# An antibody Fv against a MarR family regulator, variant by variant

The starting design is an antibody Fv that sits across a largely helical surface of its target, a DNA-binding MarR family transcriptional regulator from Desulfovibrionaceae.

Target sequence: MPAQYQIDRFRHFNRFYTNYLGLLGNSLYGSEVNLSEARVLFELDGRPGSPARDLAARLGLDKGYLSRMLKRFARHGWLEETPSPDDARVKELRLSHAGTLFMAGLHRAAAGQAEEALAHLAPRDRTRLLDAMATIESVLAR

Starting design: VH: QVQLVQSGAEVKKPGASVKVSCKAFGYIFIDADIHWVRQAPGQGLEWVGWIDPEDGKTRYAQKFQGRVTMTRDTSISTAYMELSRLRSDDTAVYYCARQLFFGVPGLDSWGQGTMVTVSS VL: DIQMTQSPSSVSASVGDRVTIACQASQWVHLKLNWYQQRPGKAPQLLIYAAGILQSGVPSRFSGSGSGTDFTLTINSLQPEDFATYYCQQYGYYPTTFGGGTKLEIK

Here is the predicted structure of the unmutated complex.
């Protein structure tokens, strides 16, 4: 059984870091999308032609929530749907030109946030931070 | 210091099979698809397929469907590509490359390549 | 399958020159195009994704432009390490396909 002070420190780090990253708001990197919406867009960007059921399963999303999200993306003009060659009732989803352009901006914003955070650190602190991040990844990936 | 380390060169006869390994370092293995891309001598790049290490789902280029099998062992962060019924035109360098799940839509880290030579 | 046609197939240039490499898709791929650099005997390296976004660590002398079917990689003020083969890749449709490559050689 982990000690209460260990639980408290773990929860403290989670609160600190989620606030630092701005993950709890409705706007990721100042964009028109939140984290859940960004995850769907990243999936479509990386695996074009995925049907909605695959997106829901892969990302662990409620199908109704995903359906509303995809309708919002379609209203923005970000989404293309085409019938699957294997089953015309299945729609393959891709980012449109406008959706791909939006994702290009989101990629820039994400990279810019990281560059800005690191650039303001002294080289020694940058190394310490990255080493700590690597340690967290190593320990929690087990 | 992301690194993909592939198994060594292979020489095979037509009709045989080859299995190439790709061991990942420096990132969480299940956070990226592993793509396989080949390059025949003096030629360009040809996509073979990808595997999702988390659940083992695969997608193959139609040209290789029925001859290629991609697998992985998450306990050792290693992906595998097996190509069967080898022909002389399968002679190529075979690369593994990763595509981060929550990242850029490109192959941002590549293995060193594995030369597979198919000759009688 | 979407065919990717690169031109020229090779180009000779000097250090300091500006070089432009073209890539043409047989179908509309929006901005879903990557550029790779491959030095002799080495694996390819990602330079540009989404037609125009530089990968982390890539020098600003590289730029990409275009959309739809016509794309361009530009290298300003060539450096000795830029002499390599360059490949475009469309990732809008499976199978993802690469251009035939453009070899950039020292003049």
């Amino acid at each position: 059984m982990p000690a209460q002070y260990q639980i408290d420190r773990f929860r403290h780090f989670n609160r600190f870091y989620t606030n630092y990253l701005g993950l709890l708001g409705n706007s990721l990197y100042g964009s028109e999308v939140n984290l859940s919406e960004a995850r769907v867009l990243f999936e479509l960007d990386g695996r074009p032609g995925s049907p909605a059921r695959d997106l829901a399963a892969r990302l662990g999303l409620d199908k109704g929530y995903l359906s509303r999200m995809l309708k919002r993306f379609a209203r923005h003009g970000w989404l293309e749907e085409t019938p699957s060659p294997d089953d015309a009732r299945v729609k393959e989803l891709r980012l449109s030109h406008a959706g791909t352009l939006f994702m290009a901006g989101l990629h820039r914003a994400a990279a810019g946030q990281a560059e800005e955070a690191l650039a303001h650190l002294a080289p020694r602190d940058r190394t310490r931070l990255l080493d700590a991040m690597a340690t967290i990844e190593s320990v929690l990936a087990r | 210091q992301v690194q993909l380390v592939q198994s060594g060169a292979e020489v095979k006869k037509p009709g045989a099979s080859v299995k190439v390994s790709c061991k990942a370092f420096g990132y969480i293995f299940i956070d990226a698809d592993i793509h396989w891309v080949r390059q025949a001598p003096g030629q360009g790049l040809e996509w073979v397929g990808w595997i999702d290490p988390e659940d083992g789902k695969t997608r193959y280029a139609q040209k290789f469907q029925g001859r290629v099998t991609m697998t992985r062992d998450t306990s050792i962060s290693t992906a595998y590509m097996e190509l069967s019924r080898l022909r002389s035109d399968d002679t190529a360098v075979y690369y593994c490359a990763r595509q981060l799940f929550f990242g850029v839509p490109g192959l941002d880290s590549w293995g060193q390549g594995t030369m597979v030579t198919v000759s009688s | 399958d979407i065919q990717m046609t690169q031109s020229p197939s090779s180009v000779s240039a000097s250090v300091g020159d500006r070089v432009t490499i073209a890539c043409q898709a047989s179908q509309w791929v929006h901005l879903k195009l990557n550029w790779y650099q491959q030095r002799p005997g080495k694996a390819p390296q990602l330079l540009i994704y989404a037609a125009g976004i530089l990968q982390s660590g890539v020098p600003s002398r590289f730029s990409g432009s275009g959309s739809g079917t016509d794309f361009t990689l530009t290298i300003n003020s060539l450096q000795p390490e830029d002499f390599a083969t360059y490949y475009c890749q469309q990732y809008g449709y499976y199978p993802t396909t690469f251009g035939g490559g453009t070899k950039l050689e020292i003049k």

Every structure here is generated by a model, and every effect on binding is predicted from those structures, not measured. Numbering is sequential along each chain, and antibody residues are labelled heavy or light.

Heavy Asp33, Trp50 and Asp52 gather around target Arg47, while heavy Phe101, Phe102 and Pro105, in CDR-H3, rest against the target's helices. On the light chain, CDR-L1 meets the stretch from target Leu95 to Leu101, CDR-L2 lies on target Ala104 and Arg108, and CDR-L3 touches target Pro48 and Arg94.

## 1. Light His30 to Lys and light Gly52 to Glu

What happens when light His30 becomes Lys and light Gly52 becomes Glu? The variant ranks far higher and becomes the working design.

The histidine hydrogen-bonds to target Glu80; the lysine forms a salt bridge there and lies along target Leu95, Ser96, His97 and Thr100. Light Glu52 pairs with target Arg108, where glycine has no steady partner. Nearby, light Lys32 shifts from the backbone of target Leu95 to target Asp45. Complementary charge probably helps, though neither replacement can be credited alone.

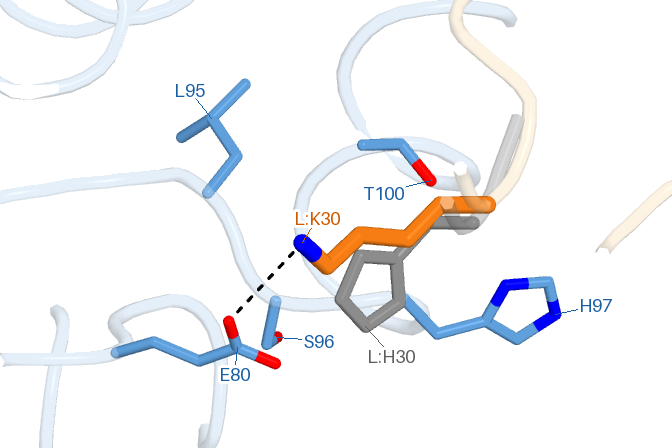
Light His30 to Lys, with the old side chain gray, the new one orange, and target Glu80, Leu95, Ser96, His97 and Thr100 blue. Dashes in these pictures mark polar contacts in a single prediction; the text goes by what most predictions agree on, which may be fewer bonds.

## 2. Heavy Phe101 to Asn and heavy Pro105 to Tyr

How does CDR-H3 respond to Asn for heavy Phe101 and Tyr for heavy Pro105? The pair is computed to be strongly unfavorable.

In the working design, the phenylalanine leans on target Arg58 and the proline on target His107. The variant cannot be placed reliably, so lost packing and an altered loop shape are only possible explanations.

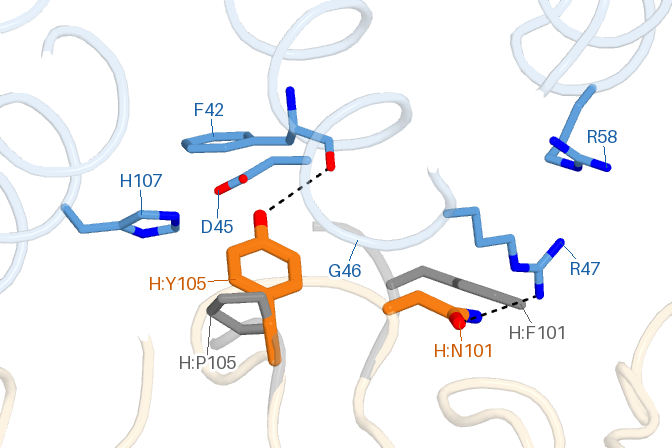
Heavy Phe101 to Asn and Pro105 to Tyr, near target Phe42, Asp45, Arg47, Arg58 and His107.

## 3. Light Lys32 to Arg and light Tyr94 to Lys

What about Arg for light Lys32, together with Lys for light Tyr94? This ranks far below the working design.

Light Lys32 ordinarily pairs with target Asp45, and light Tyr94 covers target Pro48. The new contacts are uncertain. Extra positive charge near target Arg47 and Arg94 may be unwelcome, but either replacement could be responsible.

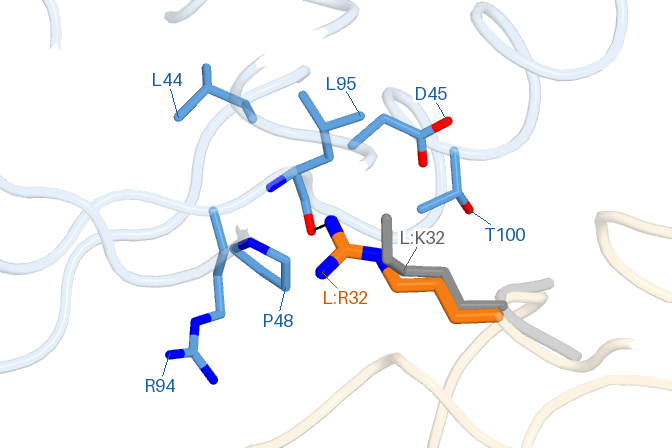
Light Lys32 to Arg, with target Asp45, Pro48, Arg94, Leu95 and Thr100.

## 4. Light Tyr93 to Pro

What does proline do in place of light Tyr93? On its own, it ranks much lower.

The tyrosine lies against target Arg94, and the proline variant has no dependable placement. Proline both removes the aromatic ring and restricts the backbone, and either could disturb CDR-L3.

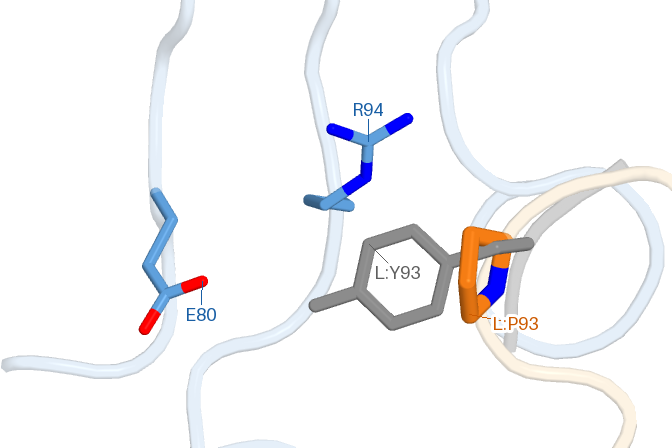
Light Tyr93 to Pro, beside target Glu80 and Arg94.

## 5. Heavy Phe101 to Asn and light Tyr93 to Asn

How does asparagine fare at both heavy Phe101 and light Tyr93? The result is computed to be highly unfavorable.

Each ring rests on a target arginine, the heavy one on Arg58 and the light one on Arg94. Each asparagine instead hydrogen-bonds to that same arginine. At one site or both, a broad aromatic face seems worth more than a hydrogen bond that water could also supply.

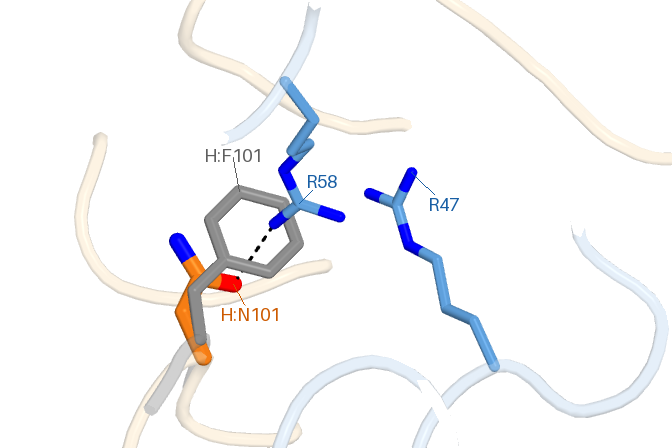
Heavy Phe101 to Asn, with target Arg47 and Arg58.

## 6. Heavy Ile30 to Val and light Tyr93 to Pro

What if heavy Ile30 to Val accompanies light Tyr93 to Pro? The variant ranks far lower, and the working design stands.

Heavy Ile30 only grazes target Arg58, whereas light Tyr93 lies against target Arg94. The variant's position is unresolved. Since the proline alone produces a large drop, little can be learned about the valine.

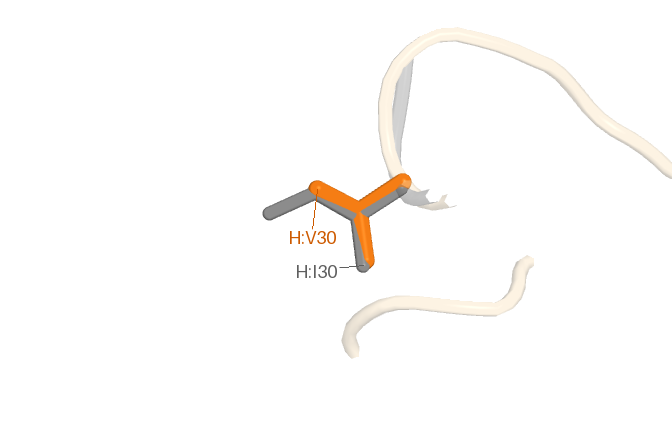
Heavy Ile30 to Val, overlaid on the earlier design's pose, with no target residue near enough to draw.

## 7. Light Gly92 to Asp

What follows from replacing light Gly92 with Asp? The change is computed to be favorable and is carried forward.

Glycine only brushes target Pro48 and Arg94. Aspartate makes a salt bridge to that arginine and hydrogen-bonds to it through the backbone. This apparently outweighs two costs: light Lys32 loses its bonds to target Asp45, and light Lys30 now sits near the like charge of target Arg94.

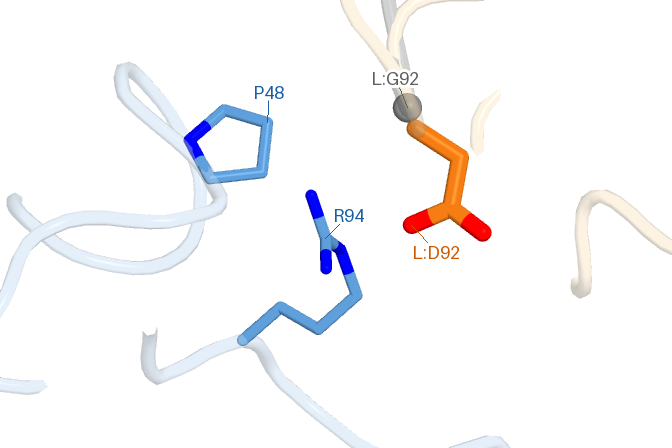
Light Gly92 to Asp, beside target Pro48 and Arg94.

## 8. Heavy Gln99 to Pro

Where does the design rank with Pro in place of heavy Gln99? It ranks much lower.

The glutamine hydrogen-bonds to the backbone of target Gly46. Proline cannot donate that bond and may bend the base of CDR-H3, although the modelled complex is too uncertain to confirm either idea.

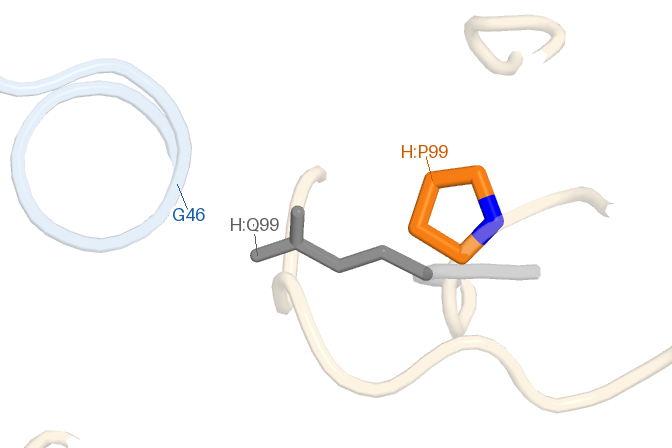
Heavy Gln99 to Pro, next to target Gly46.

## 9. Heavy Phe102 to Arg

How does Arg compare with heavy Phe102? The replacement is computed to be unfavorable.

The ring nestles among target Leu35, Ala38, Arg39 and Phe42, while arginine keeps only a glancing contact with target Phe42. Heavy Ile28 also leaves target Glu137. The likely problem is lost nonpolar packing, compounded by a positive charge near target Arg39.

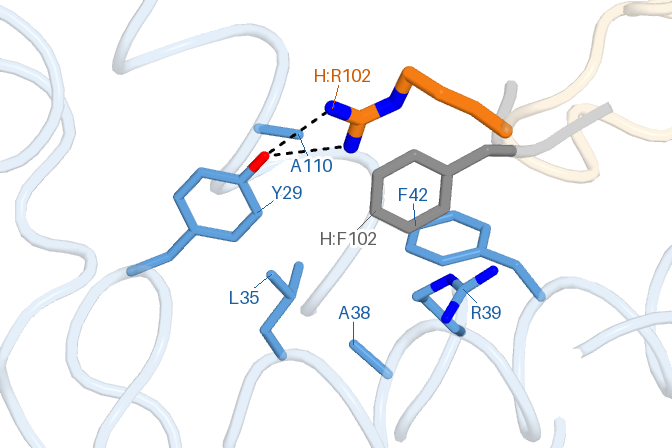
Heavy Phe102 to Arg, among target Tyr29, Leu35, Ala38, Arg39 and Phe42.

## 10. Light Asp92 to Gly and light Tyr93 to Leu

What if light Asp92 returns to Gly while light Tyr93 becomes Leu? Together they rank far lower.

Both positions loosen their hold on target Arg94: the aspartate's bonds vanish, and leucine scarcely reaches it. Light Tyr94 also leaves target Pro48, although light Lys32 regains target Asp45. Glycine already ranks below aspartate here, and losing the ring probably adds to the cost.

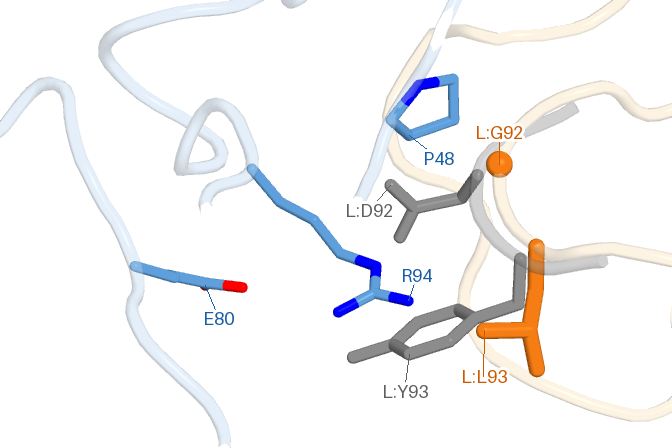
Light Asp92 to Gly and Tyr93 to Leu, with target Pro48, Glu80 and Arg94.

## 11. Light Asp92 to Tyr

What does tyrosine bring in place of light Asp92? Its computed effect is strongly unfavorable.

Tyrosine cannot form the aspartate's salt bridge with target Arg94, and its bulk may crowd the loop. No trustworthy arrangement emerges to show where the ring would go.

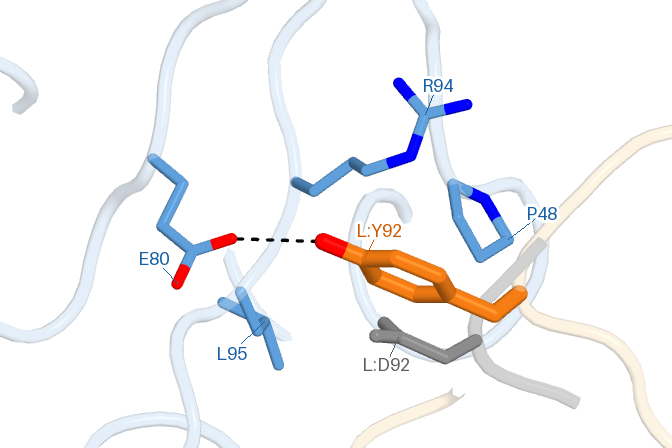
Light Asp92 to Tyr, near target Pro48, Glu80, Arg94 and Leu95.

## 12. Light Asp92 to Ile

And what about Ile for light Asp92? It too ranks far below the working design.

The backbone hydrogen bond to target Arg94 survives, but the salt bridge goes. Light Tyr94 loses target Pro48 and heavy Phe102 loses target Ala38, while light Lys32 pairs again with target Asp45. Taken together, the variants suggest that this position prefers a small, acidic side chain.

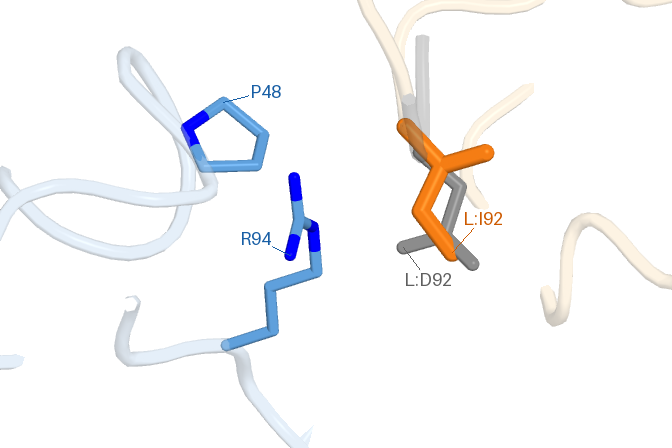
Light Asp92 to Ile, beside target Pro48 and Arg94.

## 13. Light Ile53 to Tyr

How does CDR-L2 take Tyr in place of light Ile53? The variant ranks lower, so isoleucine stays.

Both side chains lie on target Ala104 and Arg108. Elsewhere, some contacts appear, including heavy Val104 against target His107, while heavy Phe102 slips off target Leu35 and Ala38. The larger ring may shift the whole Fv, but the contacts give no clear explanation.

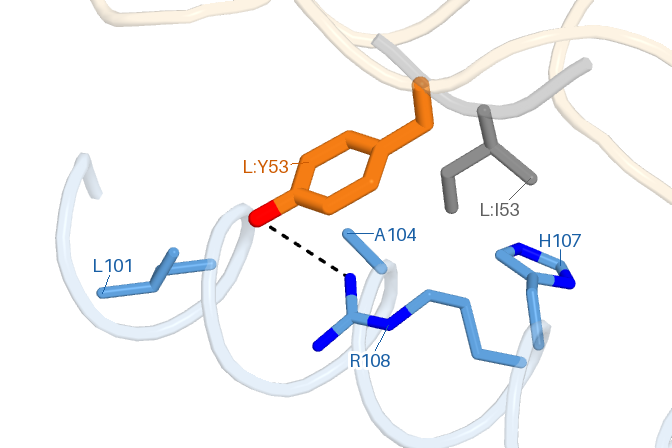
Light Ile53 to Tyr, with target Leu101, Ala104, His107 and Arg108.

## 14. Light Lys32 to Gln

What happens when light Lys32 becomes Gln? This variant ranks higher and takes over as the working design.

By this stage, the lysine touches target Thr100 but no longer pairs with target Asp45. Glutamine keeps the first contact and hydrogen-bonds to the aspartate, and light Tyr94 gains a contact with target Arg47. A neutral donor with a partner plausibly suits this spot better than an unpaired charge.

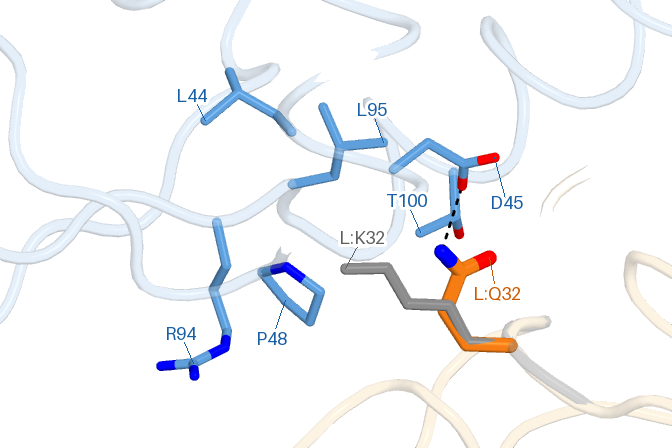
Light Lys32 to Gln, with target Asp45, Pro48, Arg94, Leu95 and Thr100.

## 15. Heavy Phe102 to Glu

How does Glu compare with heavy Phe102? The two rank about level, and phenylalanine is kept.

Glutamate gives up target Leu35, Ala38 and Phe42 but stays against target Arg39 and forms a salt bridge with it. Light Tyr94 loses its contact with target Arg47. Charge pairing appears to offset the lost packing, which would explain why arginine ranks lower here and glutamate does not.

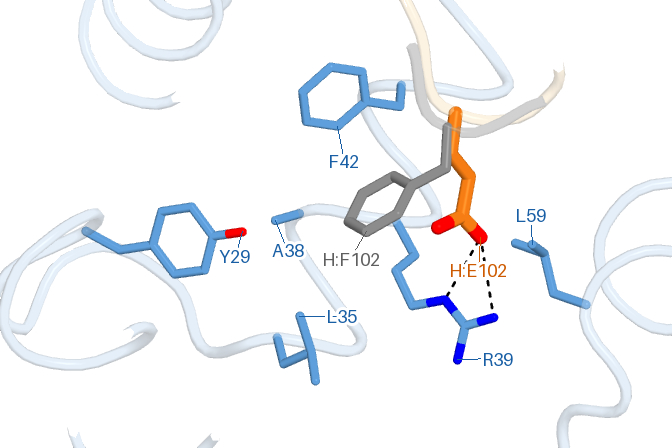
Heavy Phe102 to Glu, among target Leu35, Ala38, Arg39, Phe42 and Leu59.

## The resulting design and what the target wants

The best design overall is variant 14, which carries light His30 to Lys, Lys32 to Gln, Gly52 to Glu and Gly92 to Asp. It ranks far above the start, and its interface is predicted with confidence.

Final design: VH: QVQLVQSGAEVKKPGASVKVSCKAFGYIFIDADIHWVRQAPGQGLEWVGWIDPEDGKTRYAQKFQGRVTMTRDTSISTAYMELSRLRSDDTAVYYCARQLFFGVPGLDSWGQGTMVTVSS VL: DIQMTQSPSSVSASVGDRVTIACQASQWVKLQLNWYQQRPGKAPQLLIYAAEILQSGVPSRFSGSGSGTDFTLTINSLQPEDFATYYCQQYDYYPTTFGGGTKLEIK

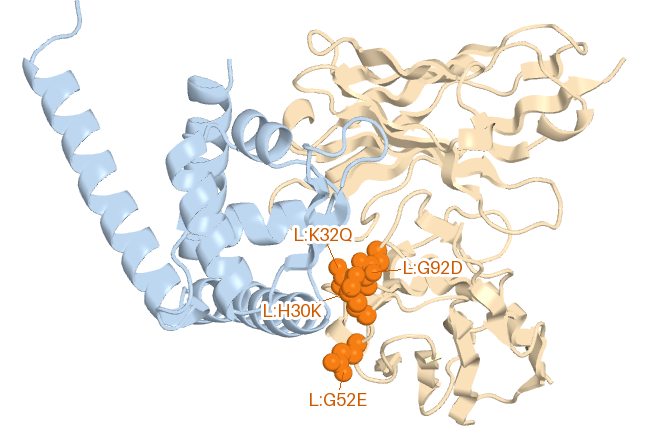
The whole final complex, with the target pale blue, the binder pale orange, and side chains that differ from the start as orange spheres.

The predictions favor a light chain that complements the target's charges. Light Lys30 faces target Glu80 and light Glu52 faces target Arg108, though these are supported only as a pair. With light Asp92 present, a neutral hydrogen-bond donor at light 32 suits target Asp45. A small acid is preferred at light 92, beside target Arg94, although the final model shows only its backbone hydrogen bond, so the salt bridge is less certain.

They also favor keeping aromatic rings against the target's arginines, light Tyr93 on Arg94 and, less conclusively, heavy Phe101 on Arg58. Heavy Gln99 is best left to bond with target Gly46, and heavy 102 accepts either a ring for the nonpolar patch or an acid for target Arg39. Heavy Asp33, Trp50 and Asp52 still surround target Arg47, though no variant tests them.

The predictions argue against proline at heavy 99 or light 93, bulky uncharged residues at light 92, tyrosine at light 53, and arginine at heavy 102.